# Nanobody design review: guanyl-specific ribonuclease Sa

Target, guanyl-specific ribonuclease Sa: DVSGTVCLSALPPEATDTLNLIASDGPFPYSQDGVVFQNRESVLPTQSYGYYHEYTVITPGARTRGTRRIITGEATQEDYYTGDHYATFSLIDQTC

Starting nanobody, numbered sequentially along the chain: EVQLVESGGGVVQPGGSLRLSCAASGFTISSAYMYWYRQAAGIERELIASIMLTGGTYYADSVKGRFTISRDNSENTMYLQMNSLRAEDTGLYYCVKLGVASEYDSGDTPYYHWGQGTLVTVSS

Predicted complex (target, then binder):
Amino acid sequence: DVSGTVCLSALPPEATDTLNLIASDGPFPYSQDGVVFQNRESVLPTQSYGYYHEYTVITPGARTRGTRRIITGEATQEDYYTGDHYATFSLIDQTC
Amino acid sequence: EVQLVESGGGVVQPGGSLRLSCAASGFTISSAYMYWYRQAAGIERELIASIMLTGGTYYADSVKGRFTISRDNSENTMYLQMNSLRAEDTGLYYCVKLGVASEYDSGDTPYYHWGQGTLVTVSS
């Protein structure tokens, strides 16, 4: 289940960069950016294949892609943040 | 072709200031994640500052309050203003750009473009 709502201003600032890249359709740093998120563990609400897409949120200085992601859904302003590699998600409130 | 050319390094006394520049070509600097790293002899490279696409900044605790990262998009150049320099700031300073997927298929490993570095020596 979704762990509630988080203000965009409370997330790592790189989350805003990712949202801007999503709006511009890249260019993305990783080939995995934009792929379908399958939601196999049903942590997010169940939806059809292709409803969710995932994008990297950069962790500065990391030697790997890290654990931070944004998952988009098809509804207006439906963006989820995870900092723990898909274990938990929060709905992003871009107004705060 | 991505090119990053650092300049501004030199020898300075403790407490002094230097301003490093990184002239970028082959991409628009405001559209890339950009970093300053430094490397002292015998030590792994350390991320010391980054500038986000939106212009926000990050600093390592060791330099916070003394160093300022900035960019001038009209000159396609990134800067590092270094104030109150200390002996432990001595090292080779690198301008770094995070690559994009169209350049490389890195999988989960980030690909970075590195400059050649500019040497900063803080000694009395």
């Amino acid at each position: 289940d979704v762990s509630g709502t988080v203000c965009l201003s409370a997330l790592p600032p790189e989350a805003t960069d990712t949202l801007n890249l999503i709006a511009s359709d890249g260019p993305f740093p990783y080939s995995q950016d934009g792929v379908v998120f399958q939601n196999r563990e049903s942590v997010l609400p169940t939806q059809s294949y292709g409803y969710y897409h995932e994008y990297t949120v950069i962790t500065p200085g990391a030697r790997t892609r890290g654990t931070r992601r944004i998952i988009t859904g098809e509804a207006t302003q439906e963006d989820y943040y995870t900092g723990d590699h898909y274990a938990t998600f929060s709905l992003i409130d871009q107004t705060c | 072709e991505v090119q990053l050319v650092e300049s501004g390094g030199g020898v300075v006394q403790p407490g002094g200031s230097l301003r490093l520049s990184c002239a970028a070509s082959g991409f628009t600097i405001s559209s890339a994640y950009m970093y300053w790293y430094r490397q002292a002899a015998g030590i792994e490279r350390e991320l010391i500052a980054s500038i986000m696409l939106t212009g926000g900044t990050y600093y390592a605790d060791s330099v916070k309050g003394r160093f300022t990262i900035s960019r001038d998009n009209s000159e396609n150049t990134m800067y590092l203003q270094m104030n109150s320099l200390r002996a432990e700031d001595t090292g080779l300073y690198y301008c770094v750009k995070l690559g994009v997927a169209s350049e490389y298929d890195s999988g989960d490993t980030p690909y970075y473009h590195w400059g050649q570095g500019t040497l900063v020596t803080v000694s009395s």

All structures and changes in binding described here were predicted by a computational model, and none was measured.

## CDR1, CDR2 and the edges of the site

The variant combining G56S and Y104D was predicted to bind far less strongly than the starting design, which remained the baseline. Neither Gly56 in the binder's CDR2 nor Tyr104 in its CDR3 had made lasting contact with the target, and the variant could not be placed reliably. The contacts did not explain the loss.

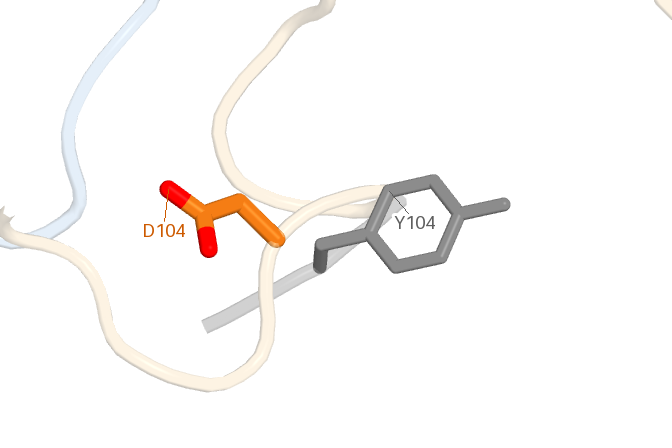
Close-up of Y104D, with the old side chain gray and the new one orange; target residues, blue in other close-ups, are too distant to appear. Here and below, any dashes link polar atoms that lie close in one sampled model; the text counts only contacts that most of the models share.

With Y33R and M52H, computed recognition of the target was far poorer. Binder Tyr33 had rested against target Asp17 and Ile58, and Met52 against Pro13 and Glu14 in the target's helix. No dependable complex emerged. Nearby acidic residues were apparently not enough to make this more basic pair fit.

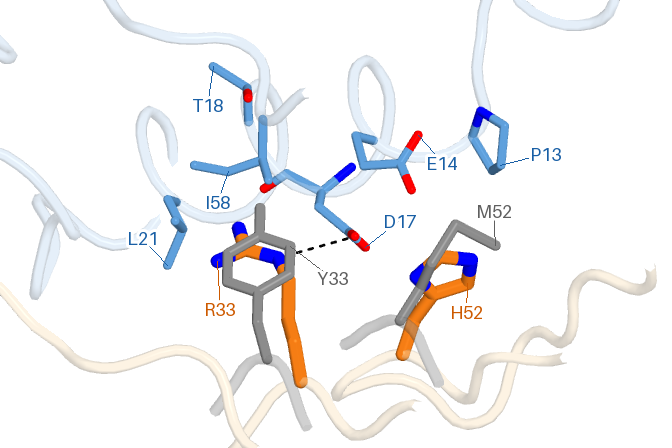
Y33R and M52H beside target Pro13, Glu14, Asp17 and Ile58.

Once M52T and Y104D were present, the binder's modelled hold tightened, and both edits entered the baseline. Thr52 kept the packing against target Pro13 and Glu14, while Asp104 found no regular partner. Binder Tyr33 gained contact with target Glu14 and a hydrogen bond to Asp17. The shorter threonine may have let Tyr33 settle against the helix, although this variant did not separate the edits.

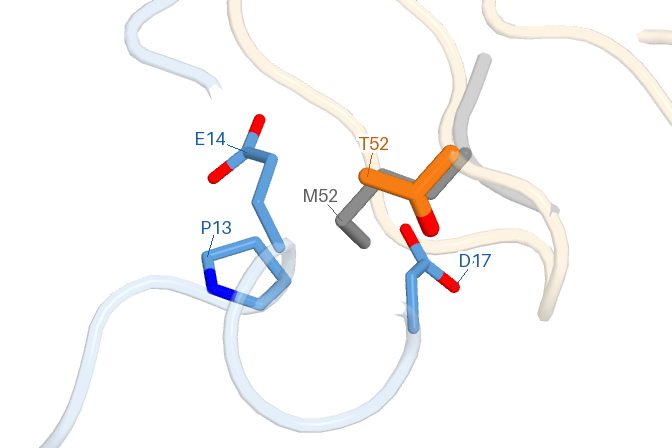
M52T beside target Pro13, Glu14 and Asp17.

## The target's Pro27 to Gln32 loop and adjoining helix

Scoring placed A101G with G107P far below the baseline. Binder Ala101 had formed backbone hydrogen bonds with target Phe28 and Pro29 while nestling against Tyr30 and Ser31. Glycine kept the bonds but lost the packing. Binder Pro107 gained packing and a backbone hydrogen bond with target Gln32, which Gly107 had only grazed. Proline may have strained CDR3, but its effect could not be separated from that of the missing methyl group.

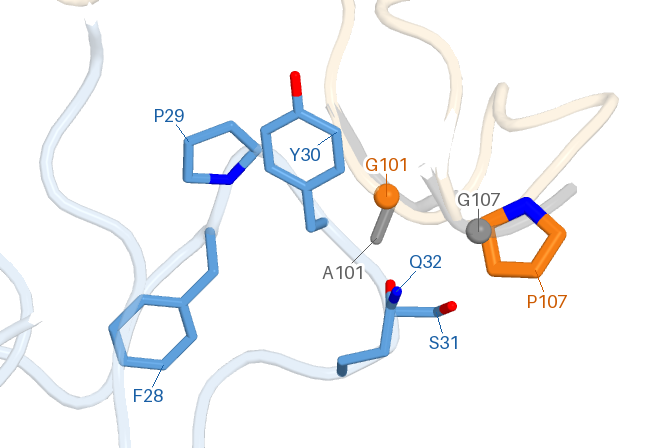
A101G and G107P along target Phe28 to Gln32.

The Y35F and L53K variant appeared, in the model, to bind much more weakly than the baseline and had no reliable placement. Binder Tyr35 had leaned on target Pro60. Leu53 had covered target Asp17 and Leu21, with a backbone hydrogen bond to Asp17. Losing the tyrosine hydroxyl or putting a charge on that partly nonpolar patch could each have been costly.

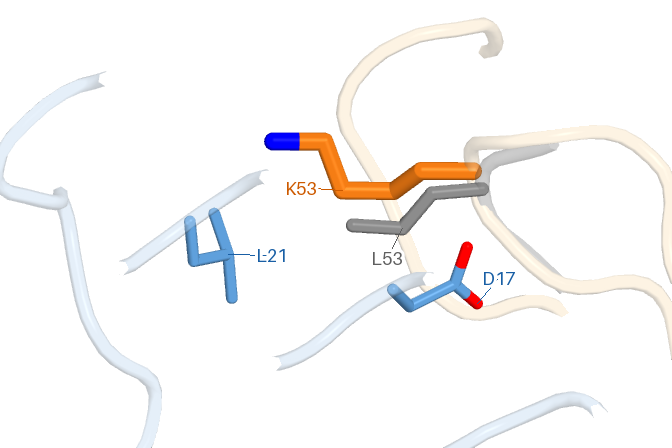
L53K beside target Asp17 and Leu21.

In the V100T variant, predicted recognition was intact, and the baseline kept valine. Binder Val100 had packed against target Pro27, whereas the similarly shaped but more polar threonine only brushed Pro27, Phe28 and Pro29. Close packing here therefore seemed to contribute little.

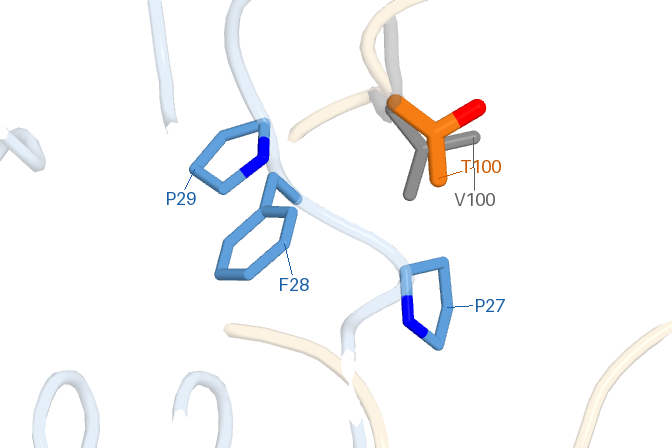
V100T beside target Pro27, Phe28 and Pro29.

With A101T in place, the binder's expected hold loosened sharply, and no trustworthy complex was found. Alanine had fitted against target Tyr30 and Ser31 while its backbone paired with Phe28 and Pro29. A branched side chain probably needed more room than this close approach allowed.

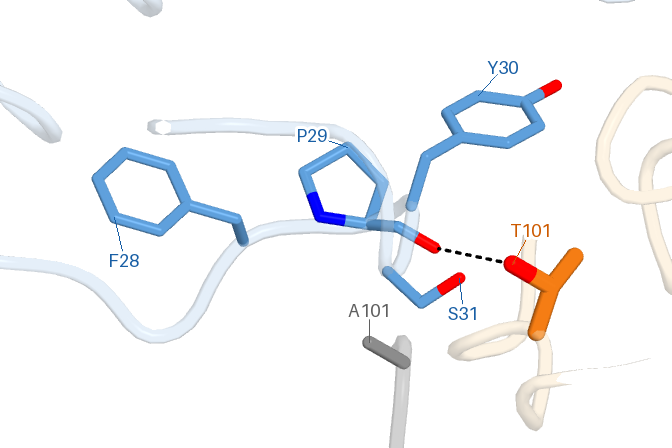
A101T beside target Phe28, Pro29, Tyr30 and Ser31.

## The helix face and the CDR3 contacts

G56S with Y58E scored above the baseline, and both edits were carried forward. Binder Ser56 packed against target Pro13, which glycine had scarcely reached. Tyr58 had only skimmed target Pro60, and its replacement put a negative charge near target Glu14. Binder Thr54 also lost its side-chain hydrogen bond to target Asp17. The added packing may have outweighed these apparent costs. However, Ser56 and Asp104 had fared badly together in the starting design, so their effect seemed to depend on the surrounding residues.

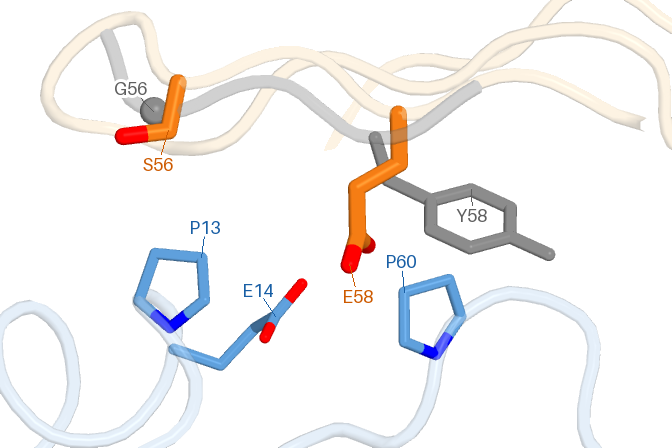
Y58E and G56S with target Pro13, Glu14 and Pro60.

The Y33F and A101G variant was predicted to bind less strongly than the baseline. Binder Phe33 still lay against target Asp17 and Ile58 but, lacking the hydroxyl, lost the hydrogen bond to Asp17 and the contact with Glu14. Gly101 retained only its backbone bond to target Pro29. Either edit could have caused the decline, which new packing between binder Ser50 and target Pro60 did not offset.

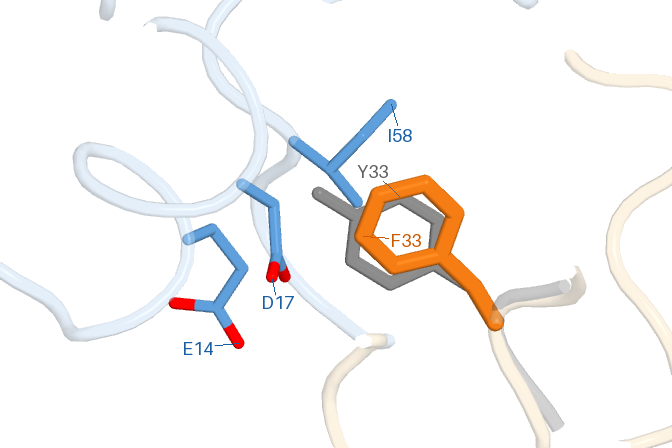
Y33F beside target Glu14, Asp17 and Ile58.

In the T52S and D104Y variant, modelled recognition was about the same, and neither edit was kept. Binder Ser52 touched target Pro13 and Glu14 more lightly than threonine had, while residue 104 stayed disengaged. This suggested that position 52 accepted another small side chain and that Asp104 was not essential.

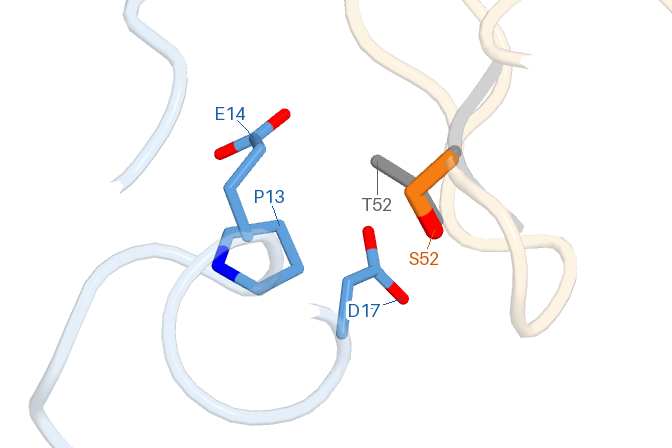
T52S beside target Pro13, Glu14 and Asp17.

With T52S and V100F present, the predicted hold was maintained, leaving the baseline unchanged. Serine again made only glancing contact with the target helix. Binder Phe100 sat against target Pro27 as valine had, so the larger ring found no additional partner.

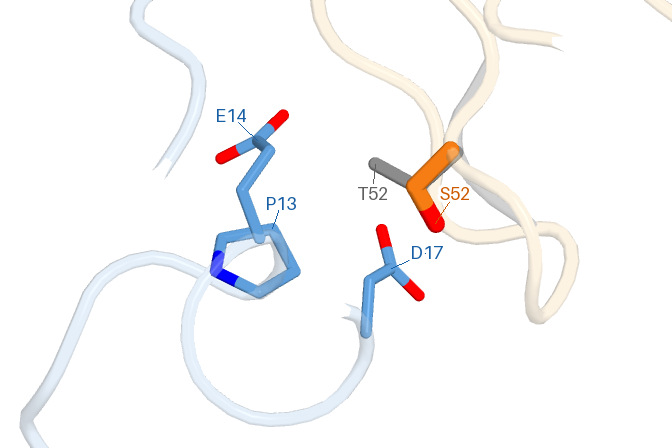
T52S, from the variant with V100F, near target Pro13, Glu14 and Asp17.

Scoring put T54S with A101G level with the baseline, which was retained. Binder Ser54 kept the backbone hydrogen bond to target Asp17 and added a side-chain bond, while binder Tyr112 gained packing against target Gly61. Gly101 again lost its contacts with target Phe28, Tyr30 and Ser31. Either the gains compensated, or glycine cost little and its partner edits had driven the earlier declines.

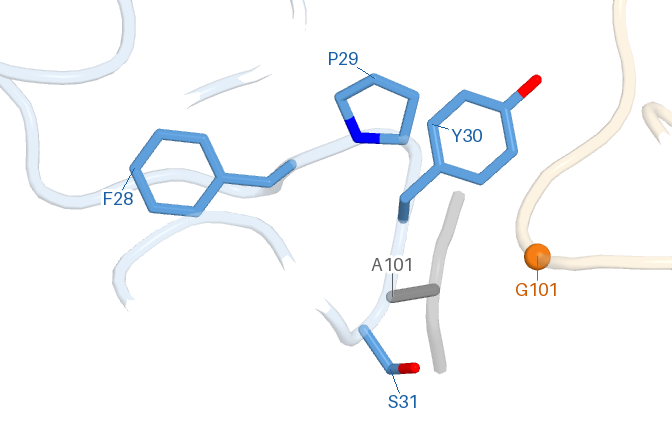
A101G beside target Phe28, Pro29, Tyr30 and Ser31.

The Y35L and L53H variant seemed, by prediction, to bind far more weakly than the baseline, and its position on the target was uncertain. The edits removed the binder's aromatic ring beside target Pro60 and put a polar ring where leucine had met target Asp17 and Leu21. Since the same positions had again changed together, neither edit could be blamed alone.

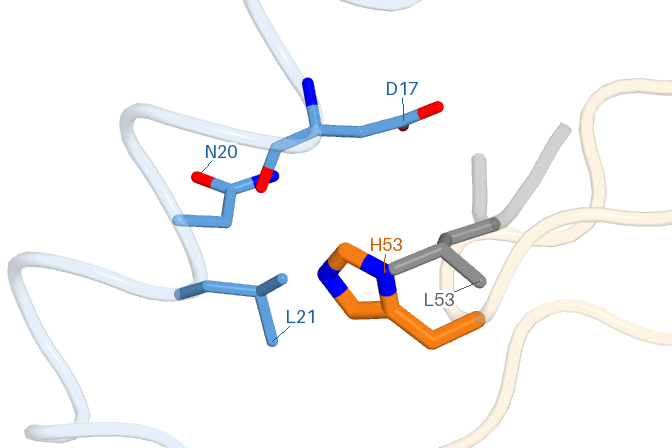
L53H beside target Asp17, Asn20 and Leu21.

With L98W and A101Y, computed recognition was poorer than in the baseline. Binder Trp98 kept leucine's contacts with target Pro29 and Ile58 and also reached Tyr30, while binder Val100 and Tyr112 gained contacts too. Tyr101, however, lost all of alanine's backbone bonding and packing, and binder Leu53 left target Leu21. Bulk at position 101 plausibly disrupted the backbone pairing, which would fit the A101T result, but the effect of tryptophan alone remained unknown.

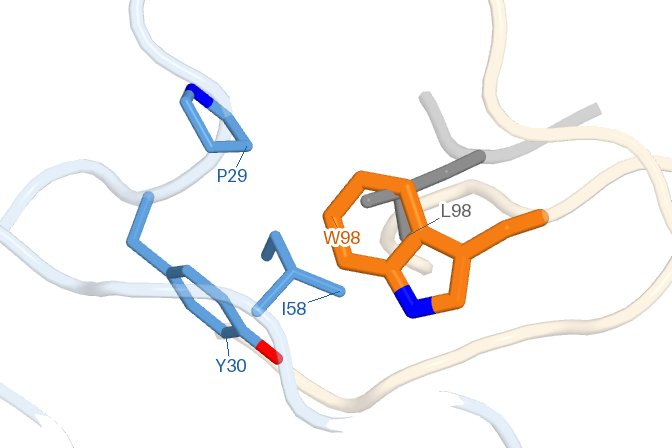
L98W beside target Pro29, Tyr30 and Ile58.

When T52M and S56G restored the starting residues at those positions, the modelled hold loosened greatly. Met52 still met target Pro13 and Glu14, but Gly56 no longer reached Pro13. Binder Tyr33 lost its packing against target Glu14 and its hydrogen bond to Asp17, and binder Tyr112 lost its bond to target Ala62. The Tyr33 changes reversed those seen with M52T, supporting the idea that methionine hindered that tyrosine.

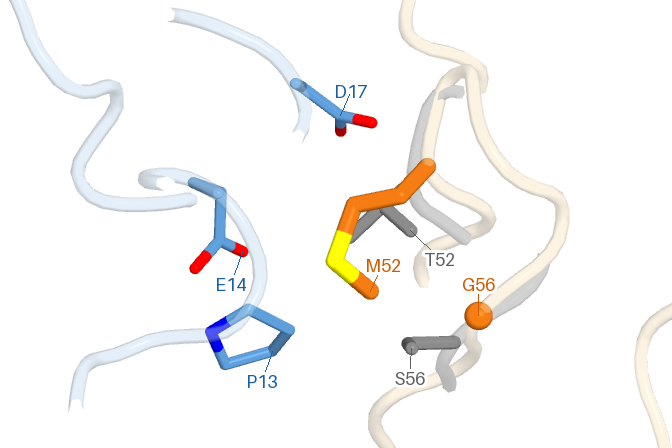
T52M and S56G with target Pro13, Glu14 and Asp17.

## The target's Ile58 to Arg65 loop

T109V scored about level with the baseline and was not adopted. Both threonine and valine merely skirted target Tyr30 and Arg63, so the hydroxyl seemed dispensable. Binder Asp108 gained packing against target Arg65 without evident benefit.

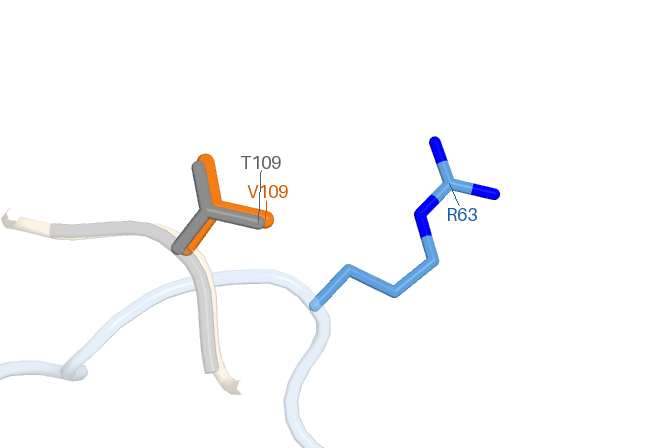
T109V beside target Arg63.

The Y112L variant was predicted to bind more strongly than the baseline and replaced it. Binder Tyr112 had hydrogen-bonded to the backbone of target Ala62, whereas leucine made no persistent target contact. Meanwhile, Leu47 in the binder's framework gained packing against target Gly61. Removing the ring may have let this target loop sit better against the framework, though the contacts explained the gain only in part.

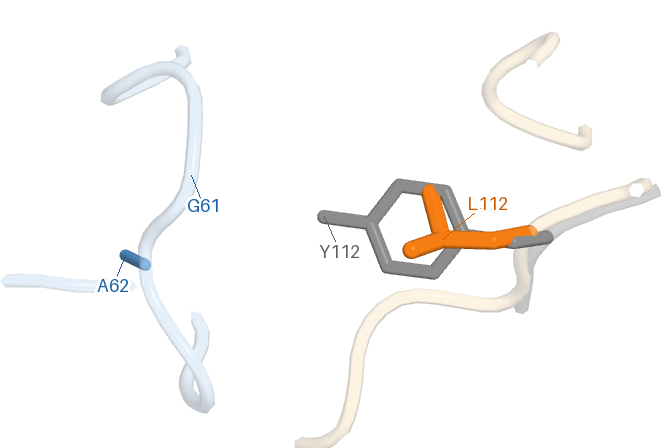
Y112L beside target Gly61 and Ala62.

In the Y35K variant, predicted recognition was far poorer than in the baseline, and no credible binding arrangement emerged. Binder Tyr35 had offered target Pro60 an aromatic surface, which a flexible, charged lysine probably could not replace. This single edit showed that position 35 was sensitive even with Leu53 intact.

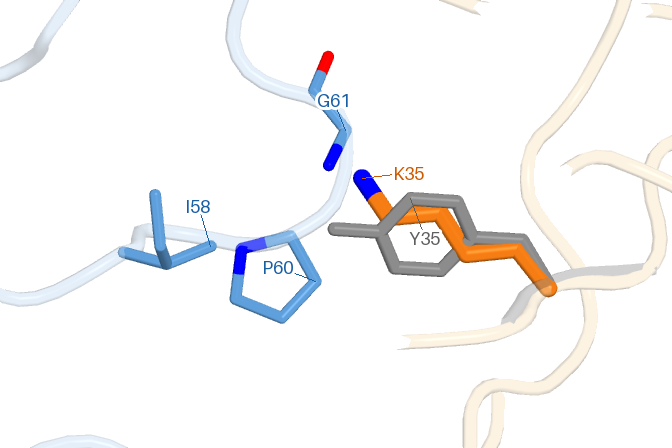
Y35K laid onto the earlier design's pose, with target Ile58, Pro60 and Gly61.

## The interface as a whole

The best design carried M52T, G56S, Y58E, Y104D and Y112L. It ranked far above the starting nanobody in predicted binding, and its interface was modelled with confidence.

Final sequence: EVQLVESGGGVVQPGGSLRLSCAASGFTISSAYMYWYRQAAGIERELIASITLTGSTEYADSVKGRFTISRDNSENTMYLQMNSLRAEDTGLYYCVKLGVASEDDSGDTPYLHWGQGTLVTVSS

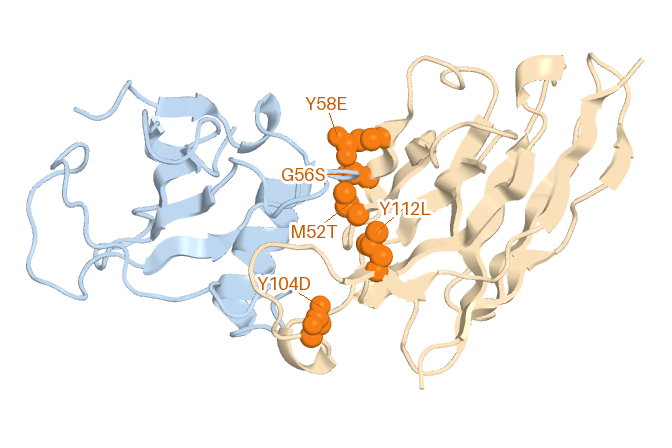
The final complex, with the target pale blue, the binder pale orange and side chains that differ from the start as orange spheres.

At the target helix, the predictions favored binder Tyr33, able to hydrogen-bond to target Asp17, alongside a small residue at 52, threonine or serine rather than methionine. Binder residues 53 and 54 supplied backbone bonds to the same aspartate, and Leu53 covered target Leu21. Binder Ser56 and Glu58, both against target Pro13 in the final design, were favored as a pair.

At the target loops, the predictions favored binder Tyr35 against target Pro60, and a small residue at 101, preferably alanine, for backbone pairing with target Phe28 and Pro29. Leucine was preferred to tyrosine at 112 despite the lost hydrogen bond. Salt bridges from binder Glu44 to target Arg63 and from binder Asp108 to target Arg65 were present in the final design but were never tested by an edit.

Binder positions 100, 104 and 109 appeared tolerant. The predictions argued against lysine at 35 and branched or bulky residues at 101. On the weaker evidence of paired edits, they also discouraged replacing Tyr33, putting lysine or histidine at 53, and introducing proline at 107.